# Substitutions in a nanobody modelled against holo-ACP synthase

A lone tryptophan stands out among the arginines, aspartates and leucines of the site considered here, on holo-ACP synthase from Streptomycetaceae. All structures and binding outcomes below came from computation, and none was measured.

Target sequence: MTSVPDADADAEAAEGQSLRAMLAGLVGADPGGPLEPLVGLDLVHVPRVRRLVEQHGPRWLADHFSERERAELSVVRGGRAATVAGRLAAKEAFIKLLAPTDRLVLTRDIEVLRAPGGTPVAHPRASALRELRRRGVGRWSLSITHEGDWAVAVAVGCRPAPPLSPPSP

Starting nanobody (VHH) sequence: EVQLLESGGGEVQPGGSLRLSCAASGFTFSDALMSWYRQAPGKQREWVSVIFLDGLTRYAESVKGRFTISRDNAKNTLYLQMSSLRAEDTAVYYCAKEGSGYEDDIDYWGQGTLVTVKP

Co-folded model of the target and the binder:
């Protein structure tokens, strides 16, 4: 009896290899000592984004997207809501990676733009850049995918591992 | 001239409530990203809450579920409804207009209003 390849298992295996490659690139053969991996994940419902854009228009976009990002988004043909949702998910995933406690990191301060090959790249600035410096995060990467009505993003990063310390009282 | 004038601070018992107001002038309030910060004695100023232009709100974990930020664009006023107050909420509370540029932090701060939660 011949087995038929499982398309879902094949997709998960390919996705797992991509995540493994992302992590390997971040933690690689770094001679600087041990690294602490950081991760954030977020999901955004595409129809919700479509409704927000319809109801609030440019004001909602300006809350969450820089001028450079809005310029890039303005030329998207077809699937604009899905593209916006994916970028928003990536920003939220990046904020979760930073895990700010009692500090504000604005979504528009995490610019998500396309590299020449179409790969999404995070360009943190202002509040996000300050938090990256404070946390010591020196490298990061994004991945965005869509399934059904959902956009999903993962952000990975790394920093030097902190020394062990006694537990707080 | 931009002005942010807080009011509504005072003394309150633990578990009590206060409503802070911030009257804004000198800019287009309805286009501004507005927030509250606080500074306890001897501590660094910390973020409390933000309200986005579309009405979305975010809160510091320490106040989530107890504080509610809101705005009235017709009155150019930002609000902070504080409930279930605790001793650690004692601080000077500042209204802030968040920056919008590449390098901006806070564009403008208010003068602050003191909230004291008595033991």
């Amino acid at each position: 009896m011949t087995s038929v390849p499982d398309a879902d298992a094949d997709a998960e295996a390919a996705e797992g290899q991509s995540l493994r490659a992302m992590l390997a690139g971040l933690v690689g053969a770094d001679p600087g000592g041990p690294l602490e991996p950081l991760v954030g994940l977020d999901l955004v419902h595409v129809p919700r984004v479509r409704r927000l854009v319809e109801q609030h228009g440019p004001r909602w976009l300006a809350d969450h997207f820089s001028e450079r990002e809005r310029a890039e988004l303005s030329v998207v043909r077809g699937g604009r809501a899905a593209t916006v949702a994916g970028r928003l998910a990536a920003k939220e995933a990046f904020i979760k990676l930073l895990a700010p406690t009692d500090r504000l990191v604005l979504t528009r301060d995490i610019e998500v733009l396309r590299a020449p090959g179409g790969t999404p790249v995070a360009h943190p600035r202002a509040s996000a850049l300050r938090e990256l410096r404070r946390r010591g995060v020196g490298r990061w990467s994004l991945s965005i995918t869509h399934e059904g009505d959902w956009a999903v993003a993962v952000a990975v990063g790394c920093r030097p591992a902190p020394p062990l310390s006694p537990p707080s009282p | 001239e931009v002005q942010l004038l807080e009011s509504g601070g005072g003394e309150v018992q633990p578990g009590g409530s206060l409503r802070l107001s911030c009257a804004a002038s000198g800019f287009t309030f309805s286009d501004a990203l507005m927030s509250w910060y606080r500074q306890a004695p001897g501590k660094q100023r910390e973020w409390v809450s933000v309200i986005f232009l579309d009405g979305l709100t975010r809160y510091a974990e320490s106040v989530k579920g107890r504080f509610t930020i809101s705005r009235d664009n017709a009155k150019n006023t930002l609000y902070l409804q504080m409930s279930s107050l605790r001793a650690e909420d004692t601080a000077v509370y500042y209204c802030a207009k968040e920056g919008s540029g590449y390098e901006d932090d806070i564009d403008y701060w208010g003068q602050g209003t003191l909230v004291t939660v008595k033991p």

Numbering is sequential along each chain and follows no antibody scheme. Each design was made from, and compared with, the best design up to that point, called the baseline.

## 1. R58→V

Framework residue R58 of the binder formed a salt bridge with target E92. Its replacement by valine brought a large predicted loss, and the baseline was kept. The nanobody could no longer be placed reliably, so the missing charge pair was only a possible cause.

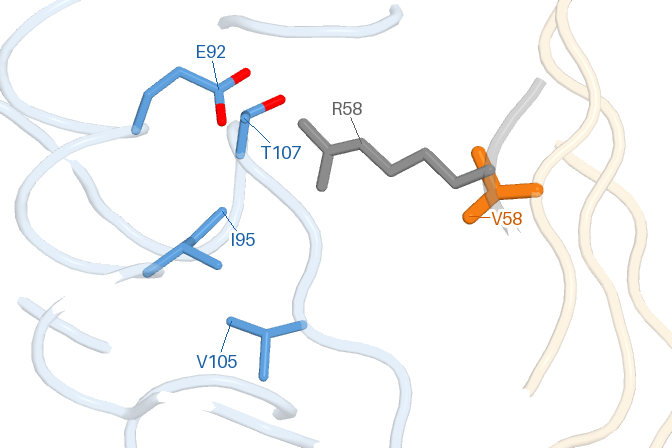
R58→V near target E92, I95, V105 and T107, with the old side chain gray, the new one orange and target residues blue. In every panel, a dashed line is a polar contact in that particular model; some don't hold up in repeat predictions, and the text doesn't count them.

## 2. D105→N

In CDR3, binder D105 paired with target R130. Predicted affinity was essentially unchanged with asparagine, which was not adopted. N105 hydrogen-bonded to target D109 instead, perhaps offsetting the lost salt bridge.

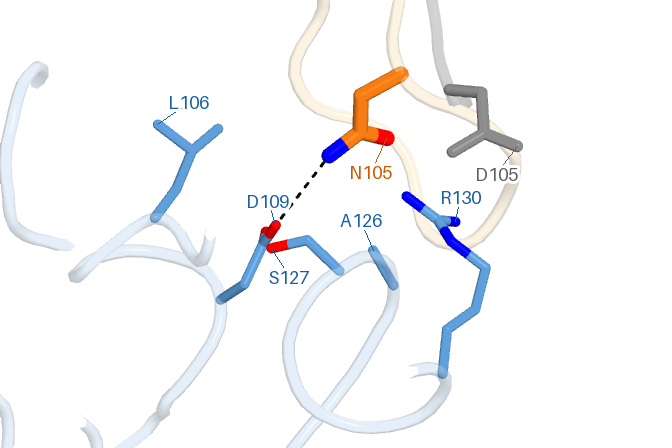
D105→N among target L106, D109, A126, S127 and R130.

## 3. E98→Y

Binder E98, in CDR3, only grazed target L104. Tyrosine was strongly favored by the calculation, and this design became the baseline.

Y98 rested against target L106, and an aromatic ring probably suited these leucines better than a carboxylate. Binder Y102 gained contact with target L129 and a backbone-to-backbone hydrogen bond with A126, while binder E103 paired with target R133. Binder D54 and R58 lost their respective links to target W60 and E92.

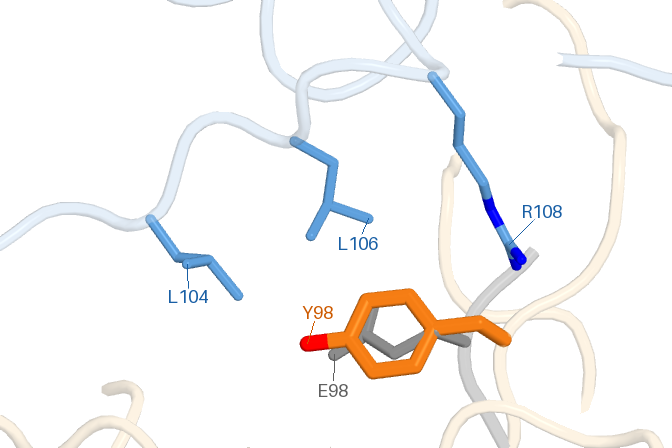
E98→Y beside target L104, L106 and R108, with the old binder superposed on the new pose.

## 4. D105→R

Binder D105 paired with target R130 while lying near the like charge of target D109. With arginine, predicted affinity fell sharply, and the baseline stood. R105 found no stable partner, and the pose shifted, separating binder Y98 from target L106. Repulsion from target R130 was a plausible cause.

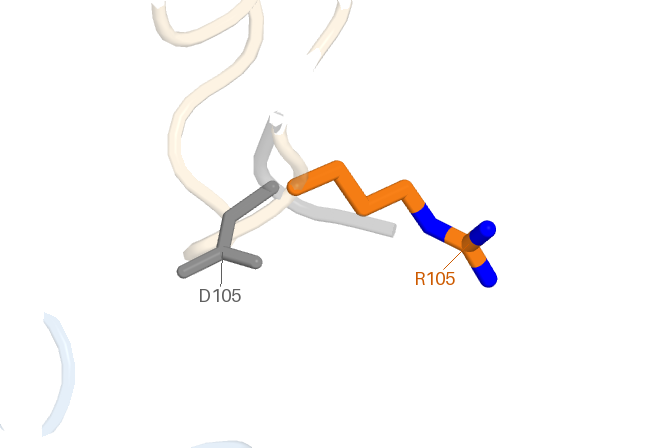
D105→R, with the old binder superposed on the new pose and no target residue close enough to draw.

## 5. F52→R

The ring of binder F52, in CDR2, lay against target D63 and L106. The arginine design was much less likely to bind, by the model, and was set aside. R52 touched target D63 and H64 and hydrogen-bonded to T107, but left L106. These polar contacts apparently could not replace the fit of a flat, nonpolar ring.

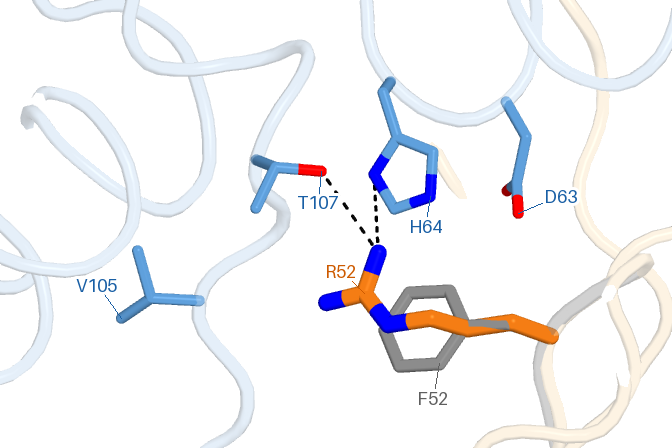
F52→R near target D63, H64, V105 and T107, with the old binder superposed on the new pose.

## 6. L33→I and Y102→D

Binder L33, in CDR1, contacted target L106 and R108. Binder Y102 lay against target R125 and L129 and shared a backbone hydrogen bond with A126. Together the substitutions gave a predicted loss, and neither was kept.

I33 merely brushed target D63 and R108, and the binder's new D102 had no lasting contact. The salt bridge from binder E103 to target R133 also disappeared. Poorer packing at either position could have been responsible.

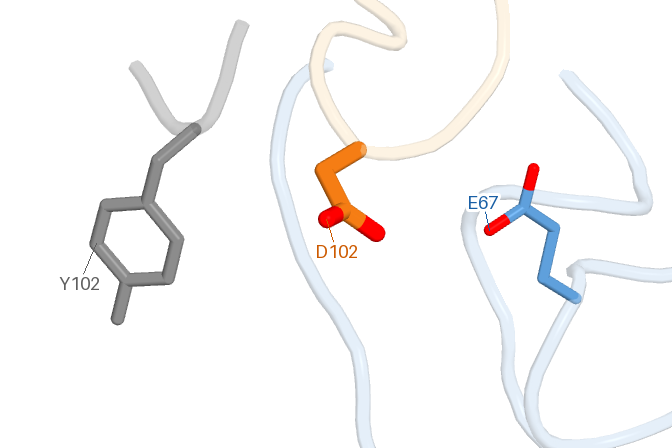
Y102→D near target E67, with the old binder superposed on the new pose.

## 7. L33→I and F52→Y

Binder L33 and F52 both touched target L106, with the former also reaching R108 and the latter D63. The calculation strongly disfavored the pair of substitutions, leaving the baseline in place.

I33 now met target D63, while Y52 retained the ring's contacts and added target H64. Farther away, binder Y102 lost target A126 and L129. The branching of isoleucine or the added hydroxyl may have disturbed the fit, but neither was tested alone.

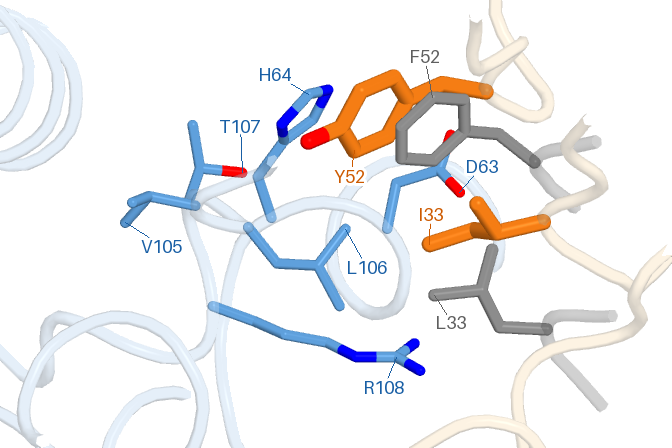
L33→I and F52→Y among target D63, H64, V105, L106, T107 and R108.

## 8. F52→N and D105→T

These substitutions removed the binder ring lying on target D63 and L106 and the carboxylate paired with target R130. A large predicted loss followed, and both were dropped. No reliable arrangement of the complex emerged, so contacts could not explain the result.

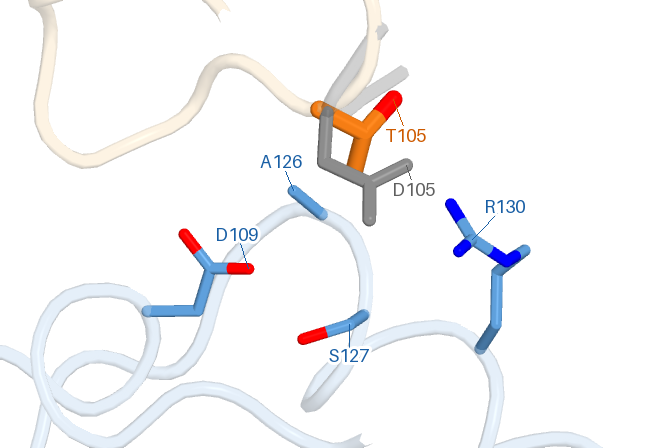
D105→T near target D109, A126, S127 and R130, with the variant superposed on the earlier pose.

## 9. G101→D

The backbone of binder G101, in CDR3, hydrogen-bonded to target R125. Predicted affinity fell with aspartate, so glycine stayed. D101 made no persistent contact, and neighboring binder S100 also lost its bond to R125. The loop may have depended on a backbone shape that glycine adopts most easily.

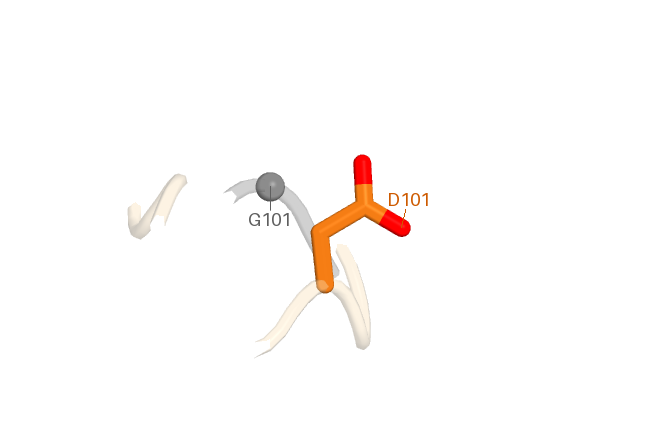
G101→D, with the old binder superposed on the new pose and no target residue within drawing range.

## 10. L53→I

Binder L53, in CDR2, leaned on target R59 and D63, its backbone hydrogen-bonded to D63. Isoleucine was disfavored by the calculation and was not retained. I53 made the same contacts, which left the result unexplained locally. Binder S100 and Y102 lost backbone bonds to target R125 and A126, suggesting an effect passed across the interface.

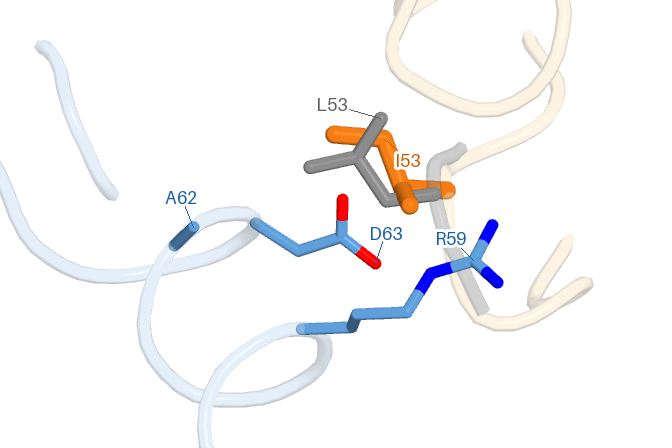
L53→I beside target R59, A62 and D63.

## 11. D54→I

Binder D54 made a backbone hydrogen bond to target D63, with the negative side chains close together. Predicted affinity rose with isoleucine, and the substitution was carried forward.

I54 kept the bond and settled against target H56, R59 and W60. It probably both relieved repulsion and supplied a nonpolar surface for the tryptophan. Binder D31 and L53 gained polar links to target R59, and binder G99 to target R108, although binder Y102 lost target A126 and L129.

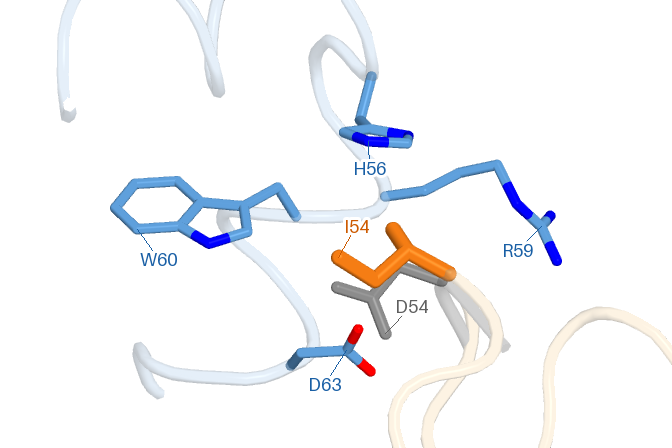
D54→I among target H56, R59, W60 and D63.

## 12. G99→F

Binder G99, in CDR3, engaged target R108 through a backbone hydrogen bond. By the model, the phenylalanine design was less likely to bind, and the baseline held. F99 preserved the bond but added no contact, while binder Y102 lost its contact with target R68. The ring may have constrained the loop without any return.

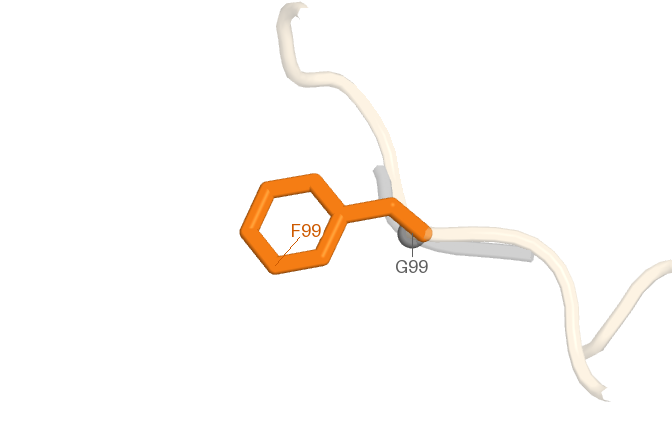
G99→F, with no target residue near enough to show.

## 13. L53→R

Binder L53 now had both packing contacts and backbone hydrogen bonds with target R59 and D63. Arginine caused a steep fall in predicted affinity and was discarded.

R53 formed a salt bridge with target D63 and bonded to the backbone of A62, but lost R59 and approached the positive charge of R108. Repulsion may have outweighed the new bonds. Together with design 10, this suggested a preference for the shape of leucine.

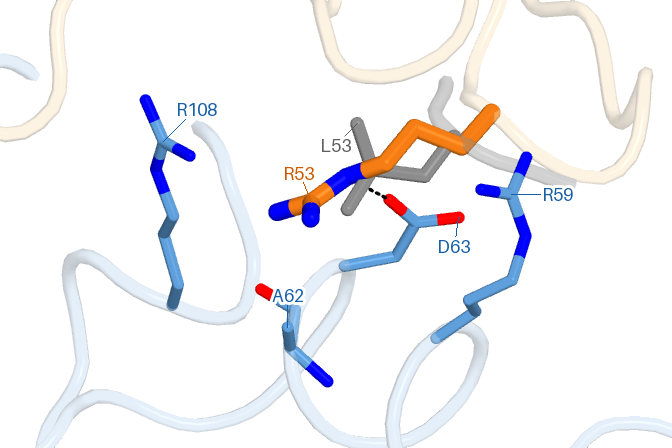
L53→R among target R59, A62, D63 and R108.

## 14. V50→M and L56→E

In CDR2, binder V50 touched target L104, whereas binder L56 had no consistent partner. The combination produced a predicted gain and became the baseline.

M50 reached both target L104 and L106, and E56 remained unengaged. Binder Y98 added target L104, binder F52 exchanged target L106 for H64, and binder S100 regained its bond to target R125. Methionine plausibly covered the leucines more fully, but its effect could not be separated from that of E56.

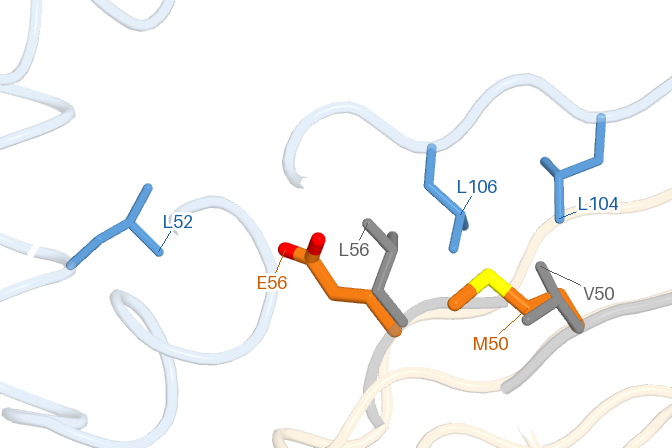
V50→M and L56→E with target L52, L104 and L106.

## 15. D105→Y

Binder D105, still near target D109, touched S127 and formed its salt bridge with R130. The calculation disfavored tyrosine, and aspartate remained. Y105 lay along target A126, S127 and R130 and hydrogen-bonded to R130. Because neutral asparagine had been tolerated in an earlier baseline, bulk may have mattered more than the lost charge.

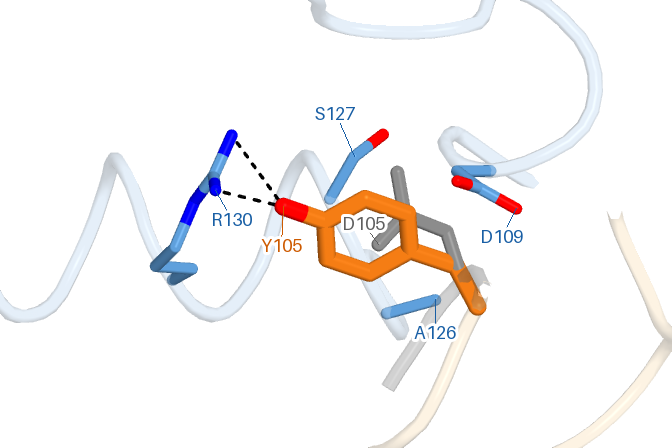
D105→Y beside target D109, A126, S127 and R130.

## 16. S30→F

Binder S30, in CDR1, used its backbone to hydrogen-bond to target R59. Phenylalanine left predicted affinity about level, and the baseline was unchanged. F30 kept the bond and added side-chain contact with R59. Losses elsewhere, including that between binder Y98 and target L104, may have cancelled any benefit.

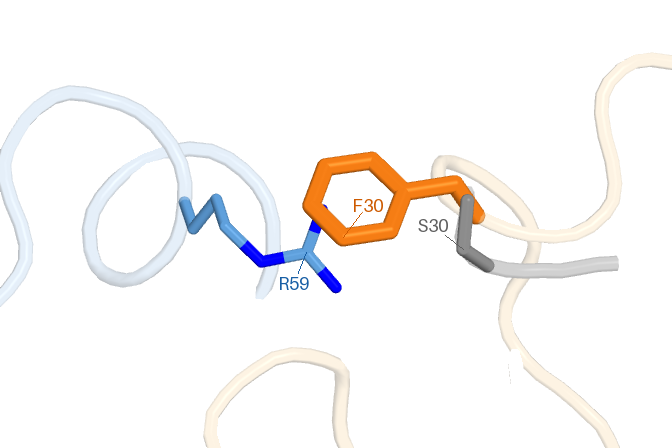
S30→F next to target R59.

## 17. G101→Y

Binder G101 still made its backbone hydrogen bond to target R125. Introducing tyrosine led to a predicted loss, and it was not kept. Y101 lacked the bond and only skimmed target E67 and R125. As with aspartate, a side chain here seemed to interfere with the placement of the backbone.

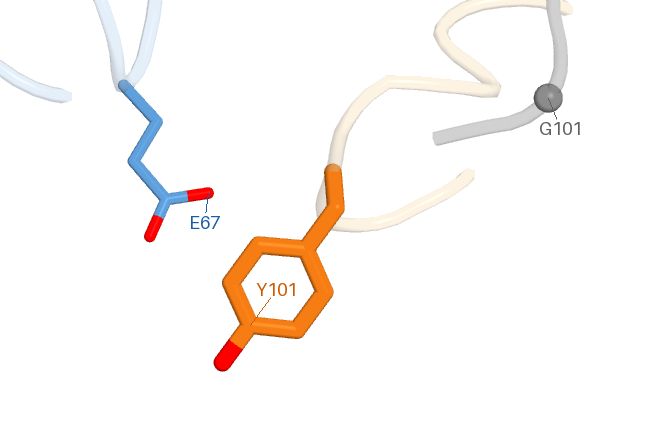
G101→Y near target E67, with the old binder superposed on the new pose.

## The best design and what the predictions favored

Design 14 ranked highest, carrying V50→M, D54→I, L56→E and E98→Y. It showed a large predicted gain over the start, and its interface was modelled with confidence.

Final sequence: EVQLLESGGGEVQPGGSLRLSCAASGFTFSDALMSWYRQAPGKQREWVSMIFLIGETRYAESVKGRFTISRDNAKNTLYLQMSSLRAEDTAVYYCAKYGSGYEDDIDYWGQGTLVTVKP

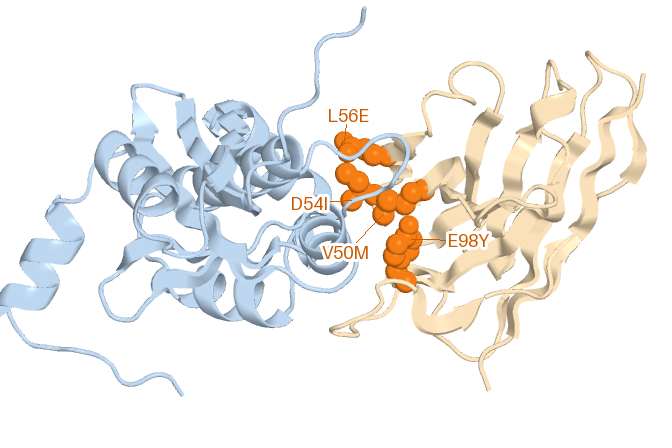
The final complex, with the target pale blue, the binder pale orange and side chains that differ from the start as orange spheres.

The predictions favored nonpolar and aromatic cover for target L104 and L106, supplied by binder W47, M50 and Y98, although M50 was tested only alongside E56. Against the target helix spanning H56 to H64, they favored phenylalanine at binder position 52, leucine at 53 and isoleucine over an acid at 54. The target's arginines were met by backbone hydrogen bonds from binder G99, S100 and G101, and by salt bridges from binder D31, E103 and D105. A compact aspartate or asparagine suited position 105.

The changes to avoid, by the model, were arginine at binder positions 52, 53 or 105, valine at 58, tyrosine at 105, and the tested replacements of the glycines at 99 and 101. Even the conservative L53→I was disfavored, as was every paired substitution involving binder L33, F52 or Y102. New contacts at a substituted position did not ensure a predicted gain, and had to be weighed against nearby charges and the fit of the whole interface.